The target is a DUF1844 domain-containing protein from Desulfurella, possibly a single domain of it: MTFEEFILSVAGGAYVQLGIVEDPFDNTKKIDLDMAKASIELLEMLKEKTKNNLTKDEQDLIDSIIYDLNEKYNEKQNKQVRQ

The starting binder is a nanobody, numbered sequentially along its chain: EVQLVESGGGLVQPGGSLRLSCAASGRTSSIASMAWFRQAPGQEREFVAGIRLIDGKTLYADSVRGRFTNSRDNSKNTLYLQMNSLRAEDTAVYYCAAGFTFDLDDLRRPEKYTYWGQGTLVTVSS

The two are predicted to dock like this:
Amino acid sequence: MTFEEFILSVAGGAYVQLGIVEDPFDNTKKIDLDMAKASIELLEMLKEKTKNNLTKDEQDLIDSIIYDLNEKYNEKQNKQVRQ
Amino acid sequence: EVQLVESGGGLVQPGGSLRLSCAASGRTSSIASMAWFRQAPGQEREFVAGIRLIDGKTLYADSVRGRFTNSRDNSKNTLYLQMNSLRAEDTAVYYCAAGFTFDLDDLRRPEKYTYWGQGTLVTVSS
Repeated sequence: MTFEEFILSVAGGAYVQLGIVEDPFDNTKKIDLDMAKASIELLEMLKEKTKNNLTKDEQDLIDSIIYDLNEKYNEKQNKQVRQ
Repeated sequence: EVQLVESGGGLVQPGGSLRLSCAASGRTSSIASMAWFRQAPGQEREFVAGIRLIDGKTLYADSVRGRFTNSRDNSKNTLYLQMNSLRAEDTAVYYCAAGFTFDLDDLRRPEKYTYWGQGTLVTVSS
């Protein structure tokens, strides 16, 4: 398992928890913001612990994923507050 | 880095078919999405078709739905665009793009793609 494969696996789980990717067991979209936030925080911790030890490709991937997940998290959080 | 090389463009008559290929090389395990965009002279770049790699779900622009098919060769890191029933308005330079998005709604957005090919010209003309 490469670093990129691991990051994409964690990200995939976070996108499922944000209701962006369908739950693989029942093909429905569900939101669990607490679990999504935990997954994002895991990725942020990995980014800090690997600081200055990533290739450009690895850095680009984790940075892009964290940025997008935070953006999507904020969007989903705002929608749930309205409901 | 990921490098994308398009091929398969050319001149074809209206109603004809053409298959575009996008060969991906380098650290391709880092990408989560791929797409085709096209640009005709004097127009903005237009989404054609995109695929989310984790489950193969595909989105098409309304203008090509039913005529174009995205497919991927899992063993060769190659994205294909089968273009059938071609029309004059399909004339454009076709670009392959790759990125990190998991959101199907983002497949249409060119700013969500990090890697781009050089393009291949498709001309539909008598």

The site is mostly helical. Target L8, A11, G12, Y15, L61 and I65, with loop residues I20 and V21, offer a largely nonpolar surface, accompanied by acidic E4, E22, D57 and D68 and basic K72. All structures and outcomes here are computed, and none comes from a binding measurement.

The first variant changes D to G at position 106, in CDR3, and is predicted to be very harmful. Binder D106 forms a salt bridge with target K72 while lying near the like-charged D68. With glycine, no reliable pose emerges, suggesting that the bridge, or the restraint aspartate places on the loop, outweighs the repulsion. The starting design remains the running best.

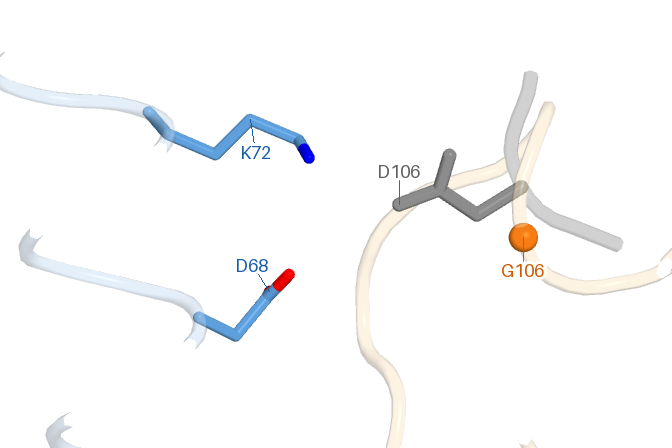
D to G at position 106 beside target D68 and K72, with the old side chain gray, the new one orange and target residues blue. The close-ups each come from a single predicted structure, whose polar contacts are dashed; the description keeps to bonds found in a majority of the models.

Combining K to H at position 57 (CDR2) with F to L at position 102 (CDR3) ranks far worse. Histidine, shorter and mostly neutral, loses the lysine's salt bridge to target E22. Binder F102 spans target L8, A11, G12, Y15, V21 and I65, whereas leucine reaches only Y15 and V21. Either loss could be responsible.

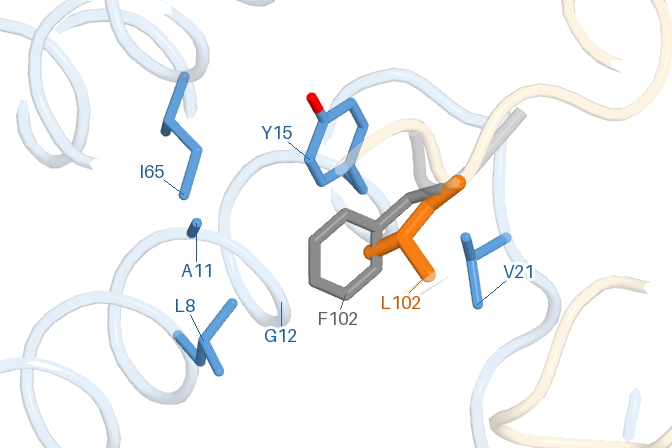
F to L at position 102, with target L8, A11, G12, Y15, V21 and I65.

S to G at position 33 (CDR1), with F to Y at position 100 (CDR3), is predicted to improve binding. Position 33 makes no lasting target contact either way, and tyrosine rests on target L61 and S64 as phenylalanine does. Its hydroxyl may suit this partly polar surface, but the contacts do not explain the gain. Both edits enter the running best.

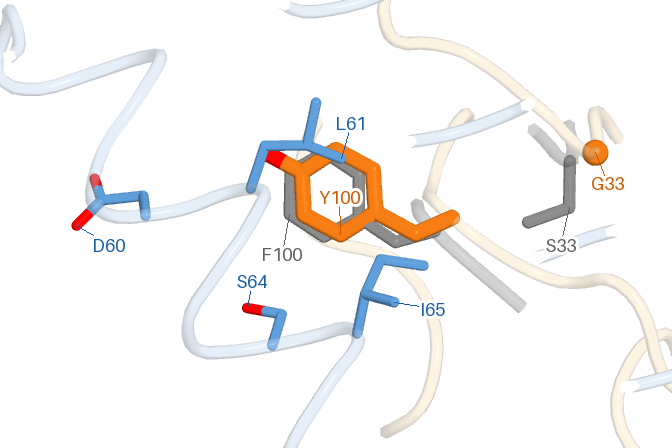
F to Y at position 100 and S to G at position 33, with target D60, L61, S64 and I65.

Pairing T to A at position 28 (CDR1) with F to L at position 102 is predicted to destabilize the complex severely. Position 28 stays clear of the target, while leucine keeps only target Y15. Binder S29 also loses target E5, and binder Y100 loses target S64. A branched side chain probably cannot cover the surface that the flat ring does.

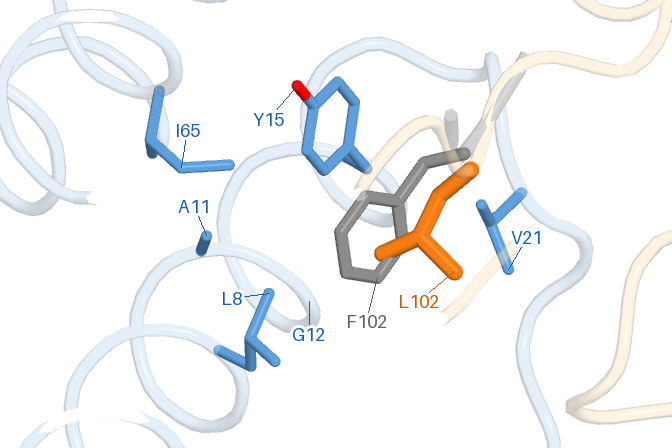
F to L at position 102 against target L8, Y15, V21 and I65.

With D to S at position 55 (CDR2) and F to N at position 102, the design ranks much worse, and its placement becomes uncertain. Serine removes a negative charge near target E22, in principle a relief. The likelier problem is asparagine, a small polar amide replacing a ring that lies on nonpolar surface.

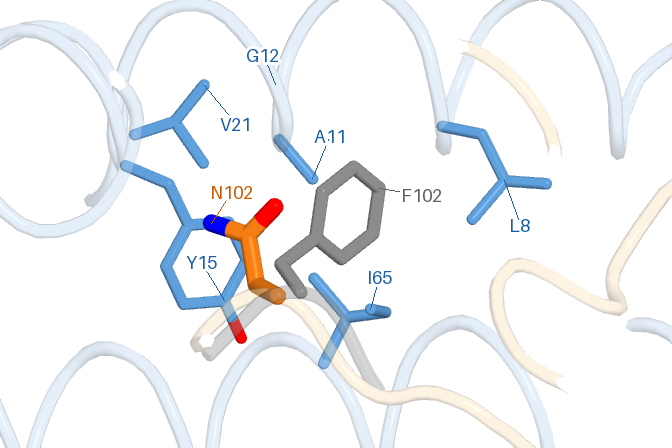
F to N at position 102, laid onto the earlier design's pose, with target L8, Y15, V21 and I65.

R to T at position 52 (CDR2), together with Y to G at position 100, is predicted to impair binding greatly. In the running best, binder R52 hydrogen-bonds to the backbone of target I20, lies against V21 and pairs with E22. Threonine lacks that reach and charge, and glycine leaves no side chain for target L61 and S64. No dependable pose remains to separate the effects.

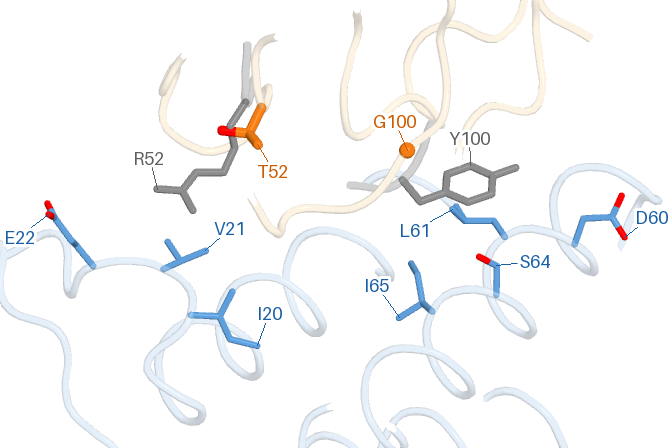
R to T at position 52 and Y to G at position 100, with target I20, V21, E22, L61 and S64.

The single edit T to Q at position 114, in CDR3, is predicted to be helpful. Threonine has no persistent target contact, while the longer glutamine just grazes target S64. A neutral amide plausibly suits this polar edge, though so faint a contact is only a partial explanation. The running best now carries Q114.

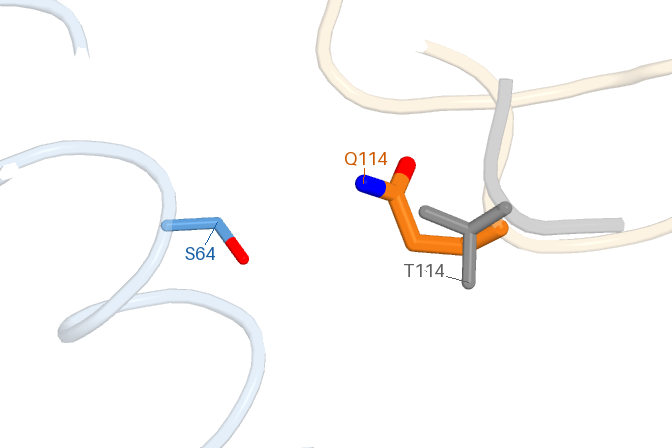
T to Q at position 114, with target S64.

A variant with F to Y at position 102 and D to E at position 103, both in CDR3, ranks far worse and has no trustworthy pose. Binder D103 sits against target I20 and forms a salt bridge with K72. Glutamate keeps the charge but extends it, while tyrosine brings a hydroxyl to the nonpolar surface around target L8 and V21. Either addition may be hard to accommodate.

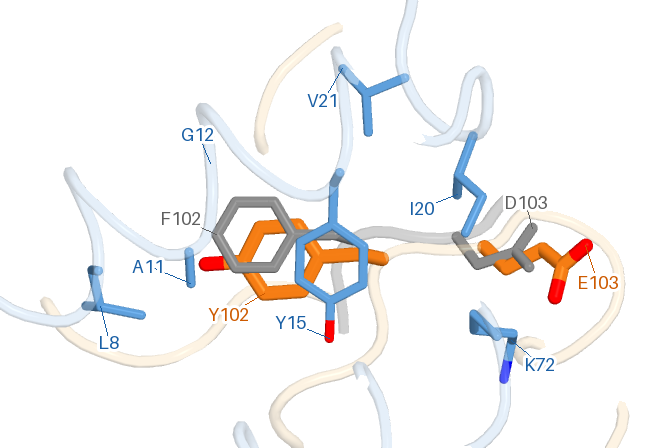
F to Y at position 102 and D to E at position 103, with target L8, Y15, I20, V21 and K72.

S to W at position 30 (CDR1) plus Y to L at position 100 is predicted to be strongly harmful. Tryptophan keeps the serine's contact with target E4 and adds L61; leucine keeps L61 but trades S64 for I65. Meanwhile binder F102 loses target A11 and G12, and binder R27 loses a salt bridge to target E58. The new packing may come at the cost of the existing fit.

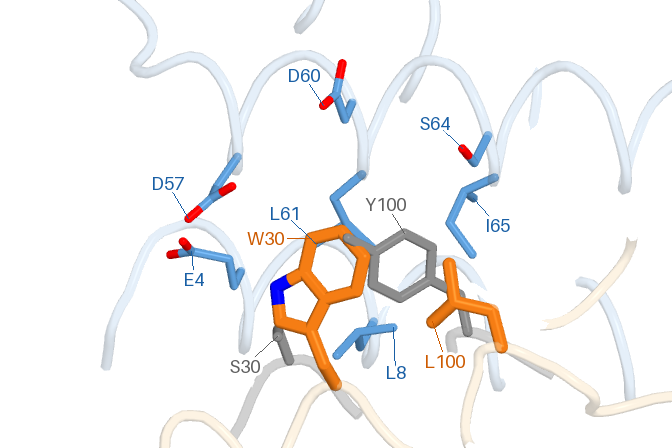
S to W at position 30 and Y to L at position 100, with target E4, L61, S64 and I65.

Making K to R at position 112 (CDR3) alongside Q to E at position 114 is predicted to destabilize the complex substantially. Arginine preserves the lysine's salt bridges to target D68 and E71, and glutamate still brushes S64, although binder F102 loses target A11. These similar contacts explain little. An extra negative charge facing an acidic helix is one possible cause.

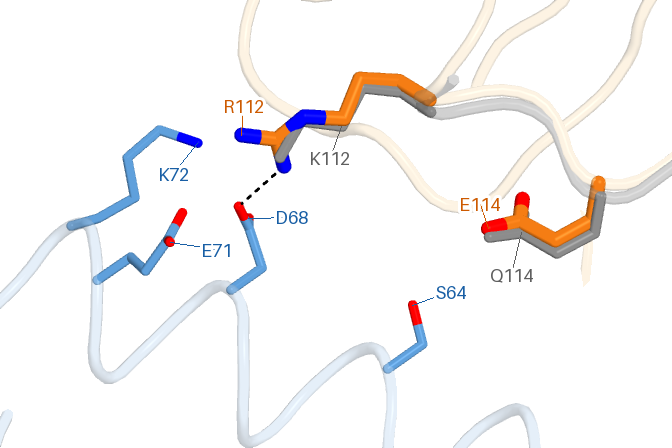
K to R at position 112 and Q to E at position 114, with target S64, D68, E71 and K72.

Y to A at position 100 with D to E at position 103 ranks much worse. Alanine touches target I65 but gives up L61 and S64, whereas glutamate retains the aspartate's contacts with target I20 and K72. The missing ring is the visible loss, though the longer acid may contribute.

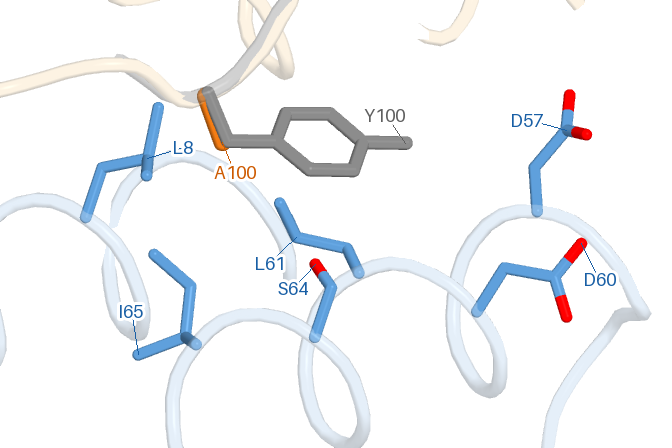
Y to A at position 100, with target L61, S64 and I65.

K to I at position 57 and Q back to T at position 114 are together predicted to impair binding sharply. Isoleucine cannot form the salt bridge to target E22, and threonine withdraws from S64. Binder R52 also loses its hydrogen bond to the target I20 backbone, and binder F102 loses target A11. The lysine may help hold CDR2 against the target loop, but reversing a favorable edit probably costs something too.

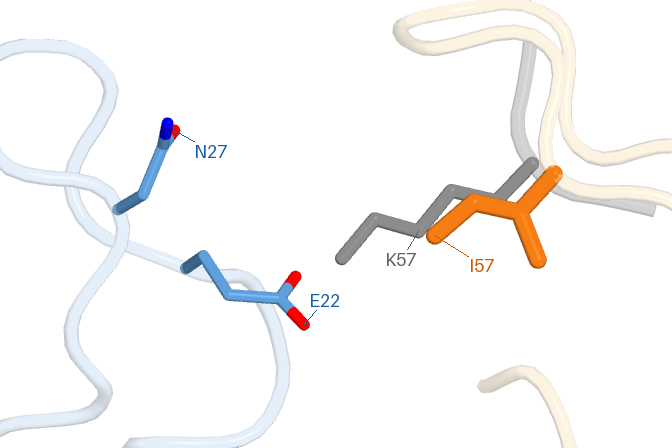
K to I at position 57, with target E22 and N27.

The pair I to L at position 31 (CDR1) and Y to R at position 100 ranks worse. Both residues at position 31 only skim target L8. Arginine stays on target L61 and hydrogen-bonds to S64, but binder R27 loses target E58 and binder F102 loses target A11. A long side chain with a polar tip seems to replace the ring only in part.

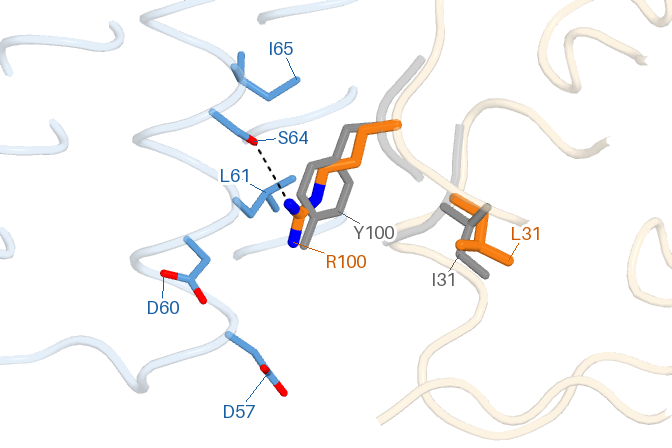
Y to R at position 100 and I to L at position 31, with target D60, L61, S64 and I65.

When I to L at position 31 accompanies R to M at position 52, the variant is predicted to be very harmful, and no convincing pose is found. Methionine could still cover target V21, but cannot supply the arginine's bonds to E22 and the I20 backbone. Since the preceding variant keeps a pose with L31, losing the arginine is the likelier cause.

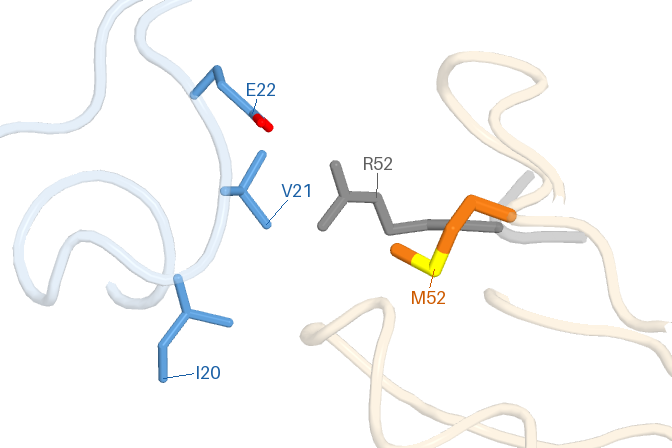
R to M at position 52, laid onto the earlier design's pose, with target I20, V21 and E22.

S to D at position 30, combined with D to E at position 103, ranks far worse, with the binding geometry left uncertain. Binder S30 rests on target E4, so aspartate would set one acid against another. Glutamate at position 103 can reach target K72 in an earlier variant, but may add strain here.

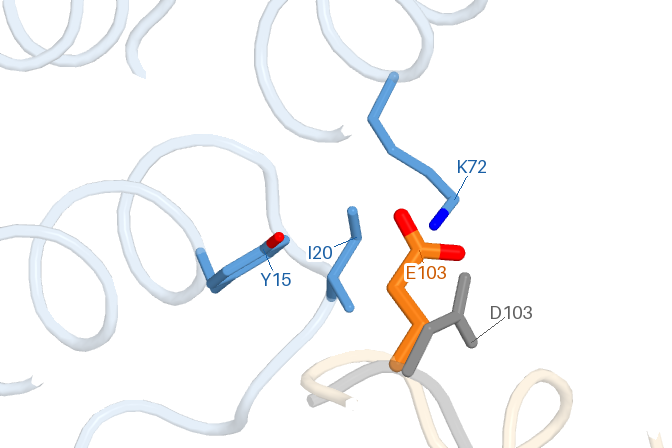
D to E at position 103, laid onto the earlier design's pose, with target Y15, I20 and K72.

T to I at position 101 and Y to W at position 113, both in CDR3, are predicted to stabilize the complex. Neither position touches the target consistently before or after, so the contacts offer no explanation. The larger nonpolar side chains might brace the loop from within. Both edits join the running best.

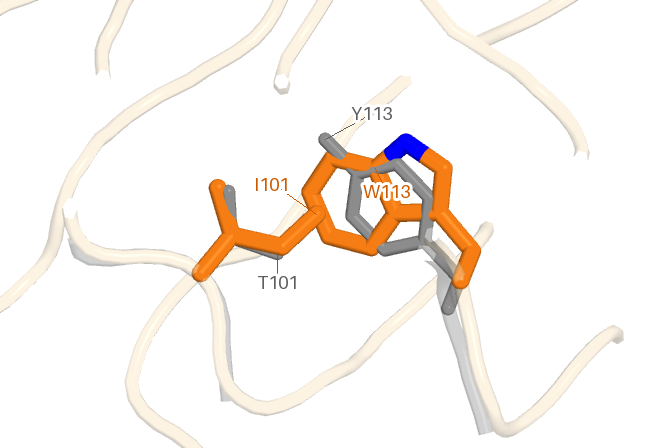
T to I at position 101 and Y to W at position 113, with no target residue close enough to draw.

Changing I to Y at position 31 and F to V at position 102 is predicted to impair binding severely. Tyrosine settles on target E4 and L8, and binder Q114 and Y115 gain hydrogen bonds to target S64 and D60, respectively. Yet valine retains only target Y15, binder S30 leaves target E4, and binder R52 loses its bridge to target E22. Peripheral gains apparently cannot offset these losses.

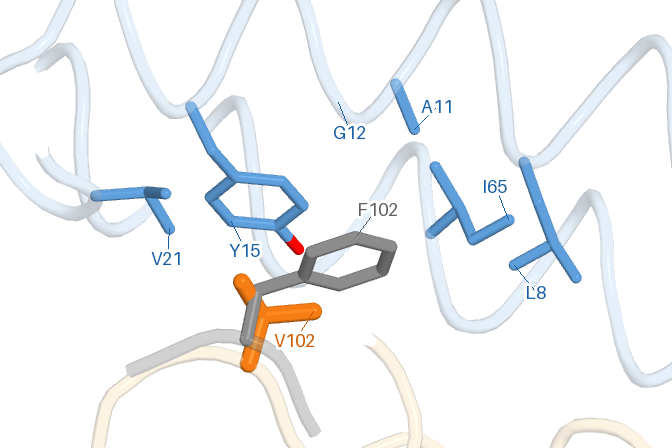
F to V at position 102, with target L8, A11, G12, Y15, V21 and I65.

I to F at position 31 with F to L at position 102 ranks much worse. The new phenylalanine loses even the light touch on target L8, and leucine holds only target Y15 and V21. Binder E1, in the framework, loses its backbone hydrogen bond to target D57, and binder S30 parts from target E4. Reduced coverage at position 102 is again the probable cause.

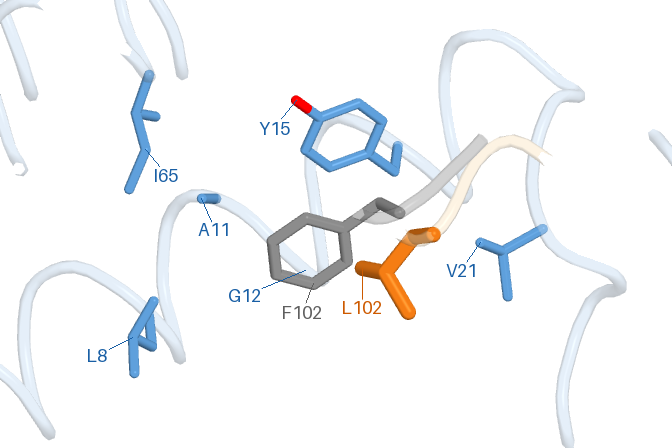
F to L at position 102 beside target L8, Y15, V21 and I65.

The best design overall carries S to G at position 33, F to Y at position 100, T to I at position 101, Y to W at position 113 and T to Q at position 114. It ranks far better than the start, and its interface is predicted with confidence.

Its sequence is: EVQLVESGGGLVQPGGSLRLSCAASGRTSSIAGMAWFRQAPGQEREFVAGIRLIDGKTLYADSVRGRFTNSRDNSKNTLYLQMNSLRAEDTAVYYCAAGYIFDLDDLRRPEKWQYWGQGTLVTVSS

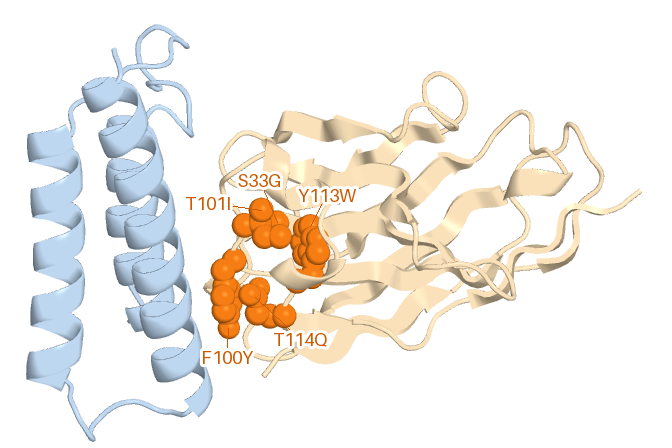
The final complex, with the target pale blue, the binder pale orange and the side chains that differ from the start as orange spheres.

Against this target, the predictions favor phenylalanine at binder position 102, spread across target L8, A11, G12, Y15, V21 and I65, and an aromatic ring at position 100 over target L61 and S64. Around this core they favor complementary charges: binder R52 and K57 for target E22, and binder D103 and D106 for target K72. Binder R27 and K112 keep salt bridges to target E4 and D68. Small, neutral serine appears to suit position 30, and glutamine suits 114. The larger nonpolar pair at 101 and 113 is favored without touching the target.

The predictions argue against smaller or more polar residues at 102, losing the ring at 100, removing the charges that pair with target E22 and K72, lengthening the acid at 103, and adding acids at 30 or 114. Most of these cautions rest on paired edits; only the cost of replacing binder D106 with glycine and the benefit of Q114 are seen in isolation.